Reading the interface between a minibinder and a STAS/SEC14 domain protein

The target is a bacterial STAS/SEC14 domain-containing protein.

Target sequence: MKVTFESNQKYILVHAKGKIKPQAAKELFVRLLGFCTDKKIFKVIVDYRDVVGYPTIIDRLDYLKGVDAFHQTYLKLDMPKLRIAYVAPINLEITEPVVVDQREKLSFDSAATHDFESAKKWIMKEST

Its site is mostly helical, with nonpolar side chains bordered by charged ones. The binder has 63 residues, forming two helices joined by an aspartate-rich loop.

Starting binder: MSKIVKKALKALKKLVKLFIELLKDDDDDDDDDDDDEESFYEAMQSFLRILKKMYKKIAKKAQ

Backbone model:
Amino acid sequence: MKVTFESNQKYILVHAKGKIKPQAAKELFVRLLGFCTDKKIFKVIVDYRDVVGYPTIIDRLDYLKGVDAFHQTYLKLDMPKLRIAYVAPINLEITEPVVVDQREKLSFDSAATHDFESAKKWIMKEST
Amino acid sequence: MSKIVKKALKALKKLVKLFIELLKDDDDDDDDDDDDEESFYEAMQSFLRILKKMYKKIAKKAQ
């Protein structure tokens, strides 16, 4: 999976292409958090529209559990809360973050959409 | 101050453990892998930068 990072004064844009693997997604989370730390920008759009491969629901839940535990500990080090919007390919069924939240709450704000402009609007809203 | 620093160091140690657990070998190995090796290297570099920054914050509080 090949990844590029861009930033402006408001958010970080991550563009990915190639085959998405569970490990590559976990590695990407650490990379984007490092980029957030360096730039002091904690709003991120991850654009997955050009990736191939479809992670199972089990893979997605495992991903979220792992990155959430990492982010919880990151927050204890007096760091700002992360806000991530994922832009998924149109043919991938989006499971709302609610599926993950039914049994555990994420320590970061997250959303998924098929539409990049919707992700931009959501990322700029204030989190609670 | 010593209590605050001690808690911060404990959190830093846990972050290292969680990084190792997050990236340990439950990945698939499909052998098209030059991008995968570079991705892991970049993730490690990003993590080390996070650790360096946090260690500096803790050290500053200890002074």

Binder helix 1 lies along target residues including K26, F70, T73 and L77, while helix 2 runs past target E27, R31, G34 and Y74. Every structure here is computed, and every verdict on binding comes from prediction rather than measurement. Each mutant is compared with the template, the best design so far, and its replacements are carried forward only if it becomes the new template.

1. Q: Is the D26E mutant predicted to be a better binder than the template?
A: No, they are predicted to be on par. Binder position 26 lies in the loop, where neither aspartate nor the longer, equally negative glutamate keeps a steady hold on the target.

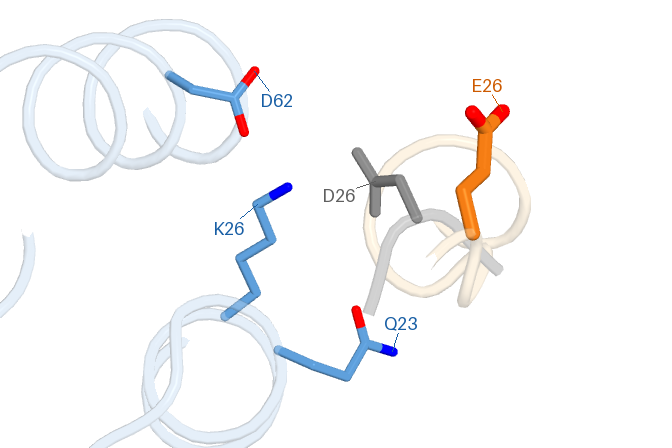
D26E near target Q23, K26 and D62, with the old side chain gray, the new one orange and target residues blue. Only one of the repeated predictions is pictured each time, with dashes for its possible hydrogen bonds; a bond that most other predictions lack is treated as absent in the text.

2. Q: What happens to affinity when D27E is introduced into the binder?
A: Predicted affinity holds steady. This loop position has no lasting target contact before or after. As with D26E, binder M54 loses touch with target Y74, at no evident cost.

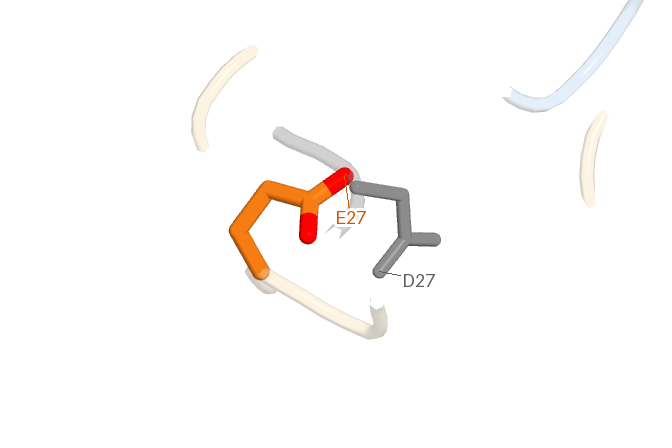
D27E, with the old binder overlaid on the new pose and no target residue near enough to draw.

3. Q: Does the D28E mutant gain or lose affinity?
A: Neither; predicted affinity is about the same. In the binder's loop, D28 only grazes target K21 and the glutamate finds no steady partner, so little seems to be at stake.

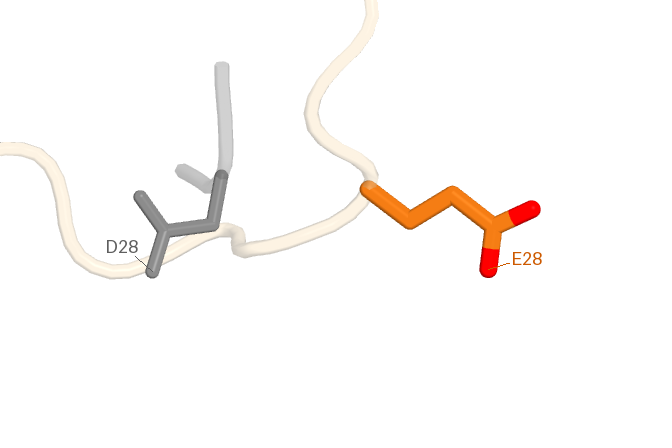
D28E, with the old binder overlaid on the new pose and no target residue within drawing range.

4. Q: Is L22E positive, negative or null for affinity?
A: Strongly negative, by prediction. Binder L22, late in helix 1, nestles against target K26 and G66, whereas the mutant cannot be placed reliably on the target. Glutamate might seem to suit a nearby lysine, but this spot probably needs nonpolar bulk against the lysine's hydrocarbon stem and the small glycine.

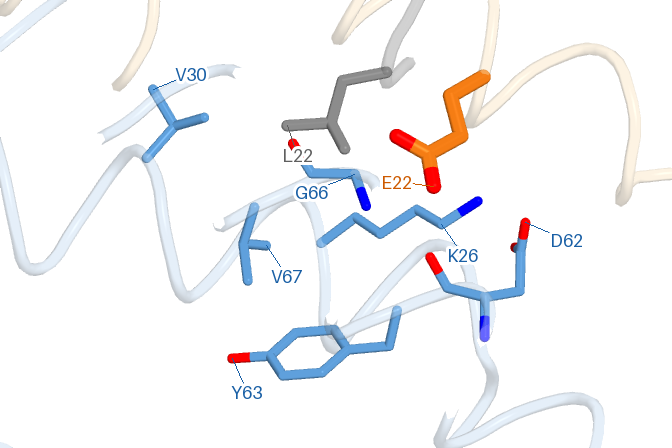
L22E, overlaid on the earlier design's pose, among target K26, V30, G66 and V67.

5. Q: Is the D28Y mutant predicted to bind more strongly?
A: No, it appears comparable. Where the binder's loop aspartate merely brushes target K21, tyrosine rests against target Q23 and hydrogen-bonds to target E27. These additions bring no clear gain, perhaps because securing a flexible loop has its own cost.

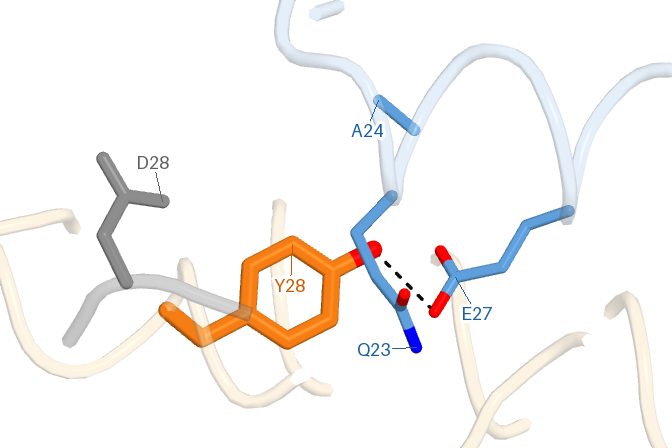
D28Y beside target Q23, A24 and E27, with the old binder overlaid on the new pose.

6. Q: Is the binder improved by L15I, S39H and I50N together?
A: It appears not; predicted binding worsens greatly. In helix 1, binder I15 keeps the leucine's contacts with target F70 and T73 and adds Y74 and L77. In helix 2, binder H39 trades a hydrogen bond to target E27 for bonds to target R31 and the M1 backbone. Binder I50 lies against target L33, G34 and Y74, while N50 hydrogen-bonds to target T37 and Y74. A polar amide in that greasy patch is a plausible culprit, though no replacement is isolated.

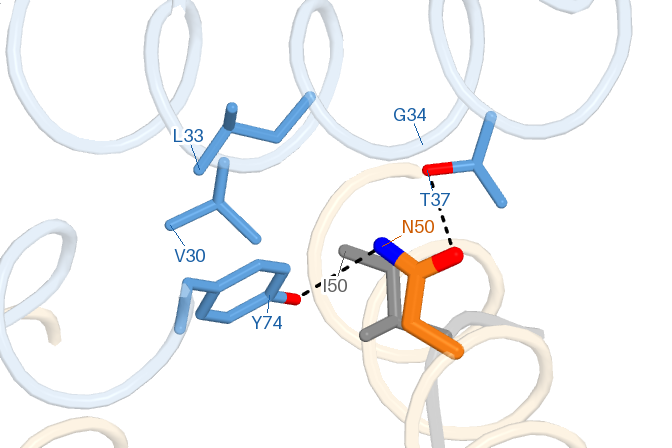
I50N among target V30, L33, G34, T37 and Y74.

7. Q: Does L22S give a better binder than the template?
A: No, it is predicted to be far poorer. The helix 1 leucine's fit against target K26 and G66 gives way to an uncertain binding mode. Serine is uncharged, so the loss common to both L22 mutants is probably the nonpolar side chain itself.

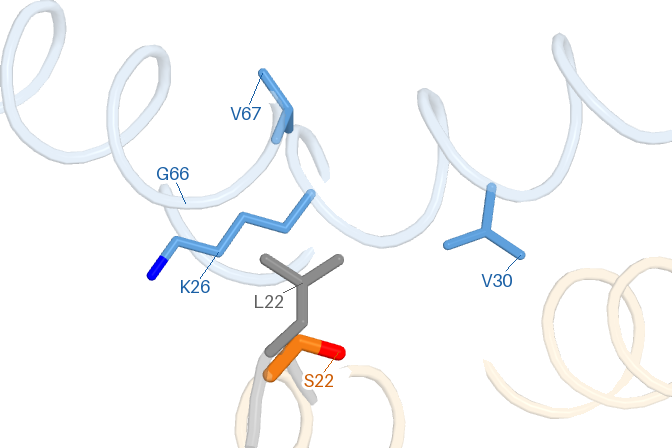
L22S near target K26, V30, G66 and V67.

8. Q: What happens to affinity when L22S, D30S and K57R are combined?
A: Predicted affinity falls steeply. In the template, binder L22 meets target K26 and G66, loop D30 forms a salt bridge with target K21, and helix 2 K57 hydrogen-bonds to the backbone of target L77 and D78. The mutant has no dependable pose. L22S alone does comparable damage, so this says little about the other replacements.

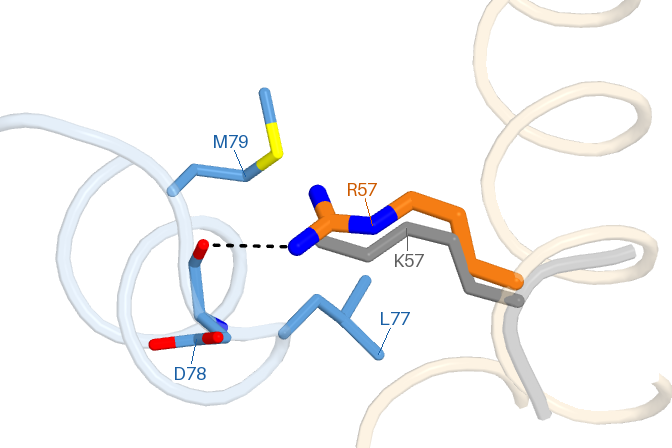
K57R beside target L77, D78 and M79.

9. Q: Does the mutant carrying D27N, D30V and I50R gain or lose affinity?
A: It is predicted to lose a great deal, and its placement is unreliable. In the binder's loop, D27 has no steady partner to lose, but valine cannot keep D30's salt bridge to target K21. I50R puts a long, charged side chain where isoleucine meets target L33, G34 and Y74. That mismatch is a likely cause, although the loop may contribute.

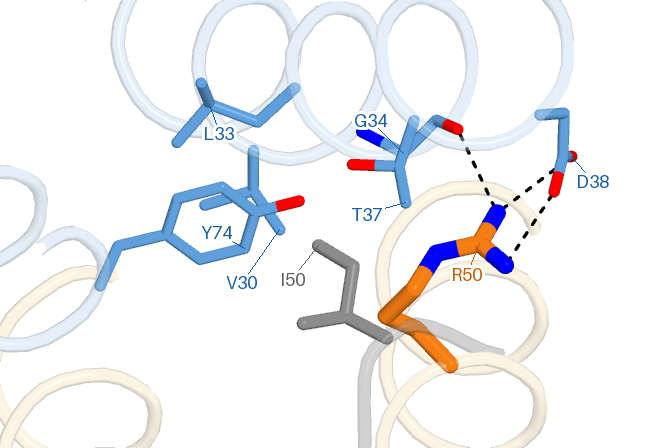
I50R among target L33, G34, T37, D38 and Y74.

10. Q: Is the pair D30Y and I50A positive, negative or null for affinity?
A: Negative, by prediction. Binder Y30 leans on target K21 and Q23 in place of the loop's salt bridge. In helix 2, binder A50 scarcely reaches target G34 and gives up target L33 and Y74. Alanine is nonpolar, so size may matter here too, but the two effects cannot be separated.

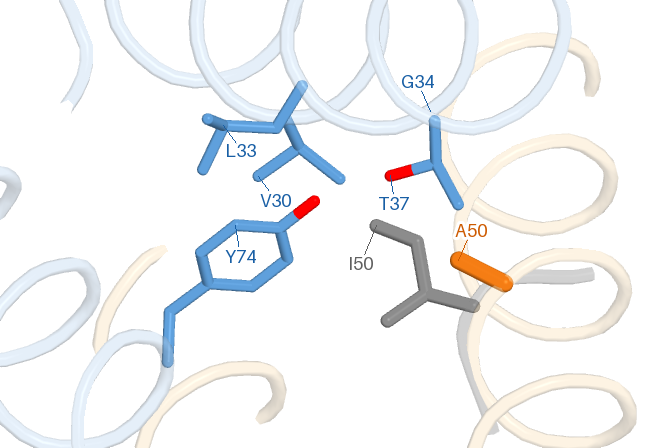
I50A near target V30, L33, G34, T37 and Y74.

11. Q: Is the F40A mutant predicted to bind more strongly?
A: No, it appears comparable. Binder F40, early in helix 2, touches target E27 and shares a backbone hydrogen bond with it. Alanine keeps only the bond, suggesting that the ring adds little.

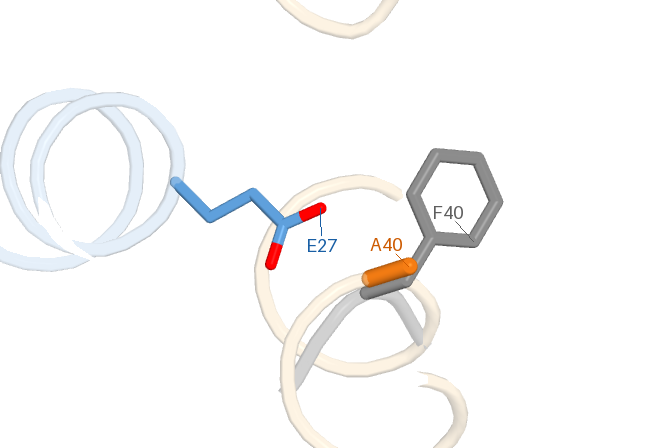
F40A beside target E27.

12. Q: Is the binder improved by L12V?
A: It appears not; predicted binding hardly changes. At this helix 1 position, leucine and the smaller valine both just skim target L77, so there is little packing to lose.

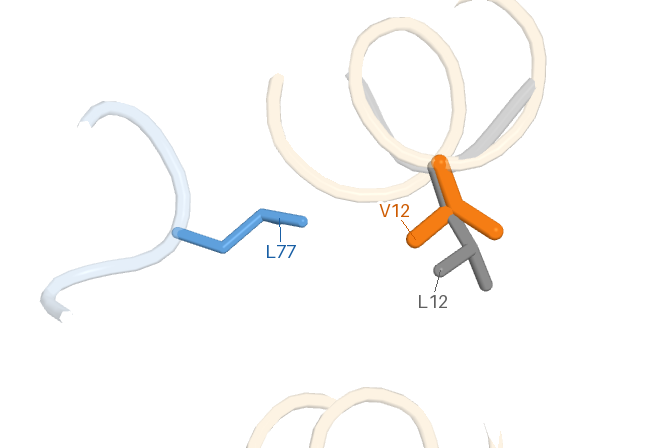
L12V beside target L77.

13. Q: Is the A8K mutant a better binder than the template?
A: Yes, it is predicted to be better. Binder A8, early in helix 1, hardly reaches target L77. Lysine lies against that leucine, hydrogen-bonds to the target K76 backbone and forms a salt bridge with target D78. Its hydrocarbon stem and positive tip seem well matched to this mixed surface. Binder K53 also gains a salt bridge to target D38. The mutant becomes the template.

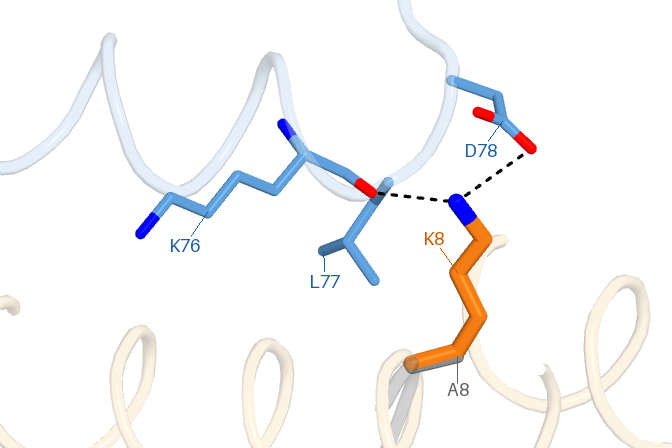
A8K with target K76, L77 and D78.

14. Q: What happens to affinity when E37M and S39N are introduced?
A: Predicted affinity rises. Both sit near the start of binder helix 2, where position 37 has no steady target contact either way. Binder N39 exchanges serine's hydrogen bond to target E27 for bonds to target R31 and the M1 backbone, and binder D35 gains contact with target M1. The amide's reach may help, as may removing a charge from a crowded acidic stretch. Both replacements enter the template.

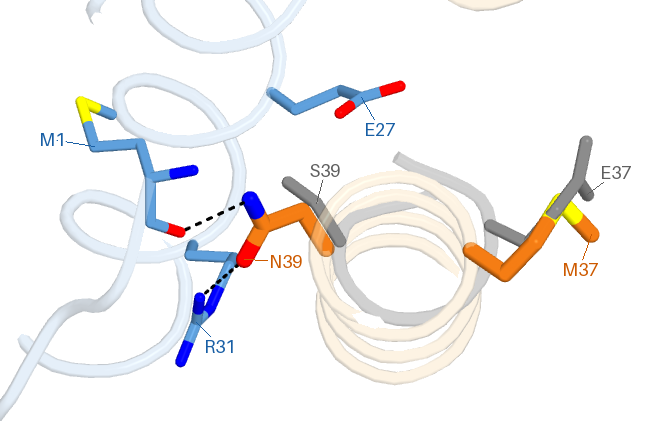
S39N and E37M, with target M1, E27 and R31.

15. Q: Does the mutant with A11L, D27E and D36E gain or lose affinity?
A: Neither, according to the prediction. In helix 1, binder L11 extends alanine's contact with target L77 to T73 and K76. Loop position 27 stays unengaged, and binder E36, opening helix 2, preserves the salt bridge to target K21. Binder N39 loses its bond to target R31, so gains and losses may cancel.

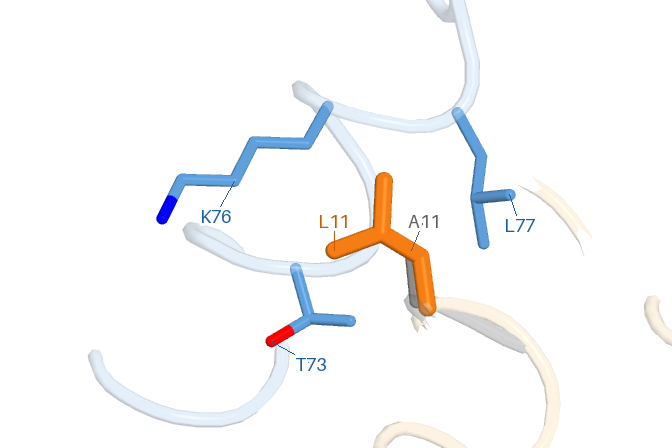
A11L against target T73, K76 and L77.

16. Q: Is D26A positive, negative or null for affinity?
A: Null, most likely, in the prediction. The binder's loop aspartate has no steady partner, and alanine settles against target Q23 without clear benefit. The charge here seems dispensable.

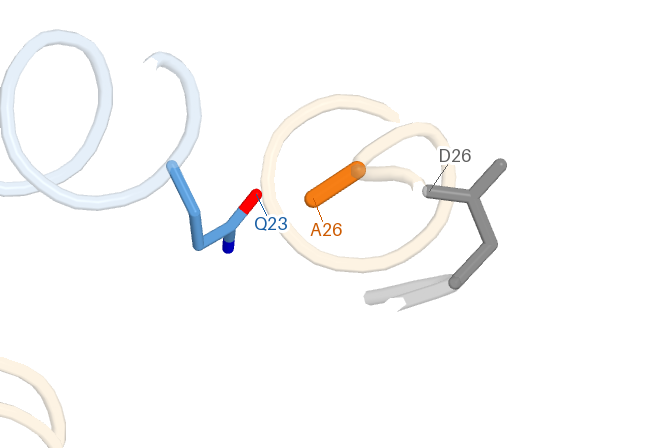
D26A near target Q23, with the old binder overlaid on the new pose.

17. Q: Is the mutant with F40Y, S46G and M54A predicted to bind more strongly?
A: Yes, it appears to. All three lie in binder helix 2. Position 40 grazes target E27 with either ring. Binder S46 sits against target V30 and R31, whereas glycine only skims these and G34. Binder A54 keeps methionine's contact with target L77 but not M79. Meanwhile binder L15, L18 and L22 gain contact with target L77, T73 and V67, respectively. Smaller side chains may let helix 1 settle closer, though no single replacement can be credited. All three join the template.

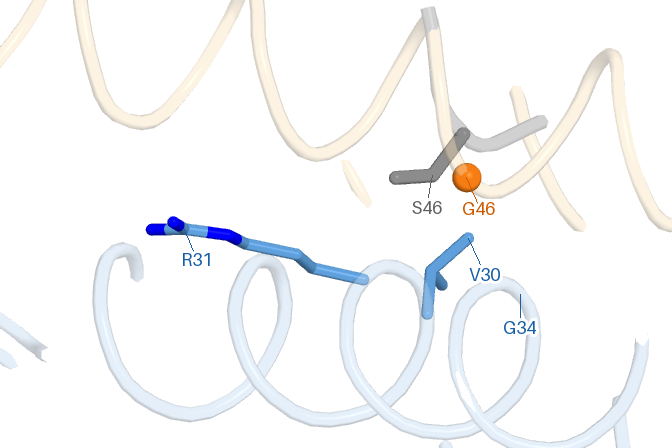
S46G facing target V30, R31 and G34.

18. Q: Is the binder improved by A11L with D26A?
A: It appears not; predicted binding stays level. In helix 1, binder L11 adds target K76 to alanine's contact with L77, while loop position 26 is unengaged before and after. Binder E42 loses its salt bridge to target R31. Again, extra bulk at position 11 brings no net gain.

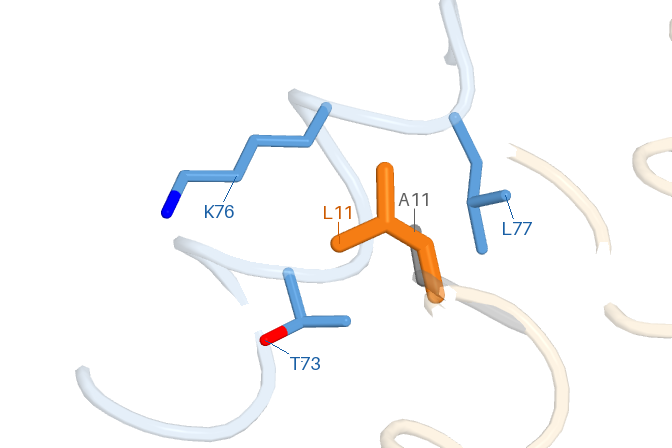
A11L near target T73, K76 and L77.

19. Q: Do E42Y and G46Y together give a better binder than the template?
A: No, the two are predicted to be on par. In helix 2, binder Y42 still lies against target R31 but lacks glutamate's salt bridge. Binder Y46 covers target R31, G34 and F35, where glycine makes only glancing contacts, while binder I50 loses target F70. New packing may offset these losses; evidently position 46 need not be small.

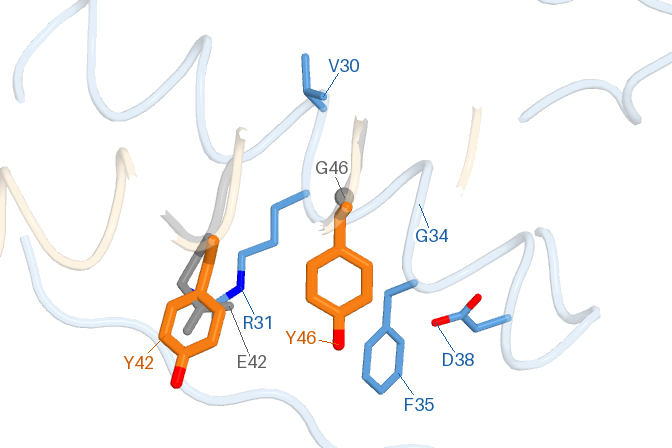
G46Y and E42Y near target V30, R31, G34, F35 and D38.

The best design overall is mutant 17, carrying A8K, E37M, S39N, F40Y, S46G and M54A. It is predicted to bind far better than the starting binder, with a confidently modelled interface.

Final binder: MSKIVKKKLKALKKLVKLFIELLKDDDDDDDDDDDDMENYYEAMQGFLRILKKAYKKIAKKAQ

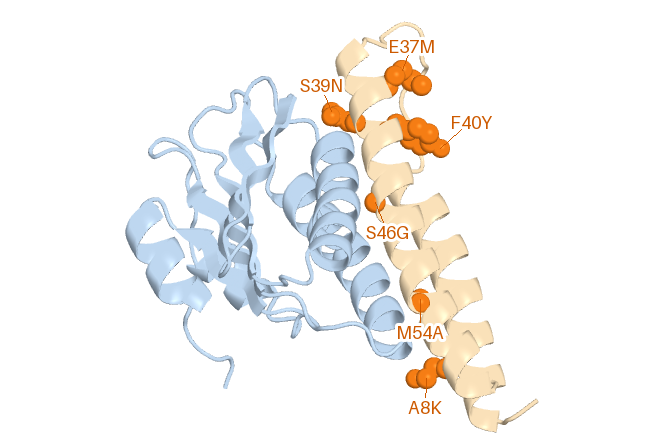
The final complex, with the target pale blue, the binder pale orange and side chains that differ from the start as orange spheres.

The predictions favor a nonpolar core, with binder L15, L18, F19, F47 and I50 gathered around target F70, and binder L22 against target K26, G66 and V67. The evidence is clearest for keeping leucine at 22, where glutamate and serine are both very costly. A sizable nonpolar residue also seems preferred at 50, although that position only changes alongside others, as does binder D30.

Around the core, the predictions favor lysine at binder position 8, reaching target D78 and the K76 backbone. They also favor M37 with N39, which hydrogen-bonds to the target M1 backbone, and Y40, G46 and A54 as a set. Acidic binder residues at 35, 36 and 42 pair with target K2, K21 and R31, while binder K57 and K61 meet target D78. The replacements tried at binder positions 11, 12 and 26 to 28 show no predicted benefit. Above all, the predictions argue against putting charged, polar or undersized side chains in place of L22 and, probably, I50.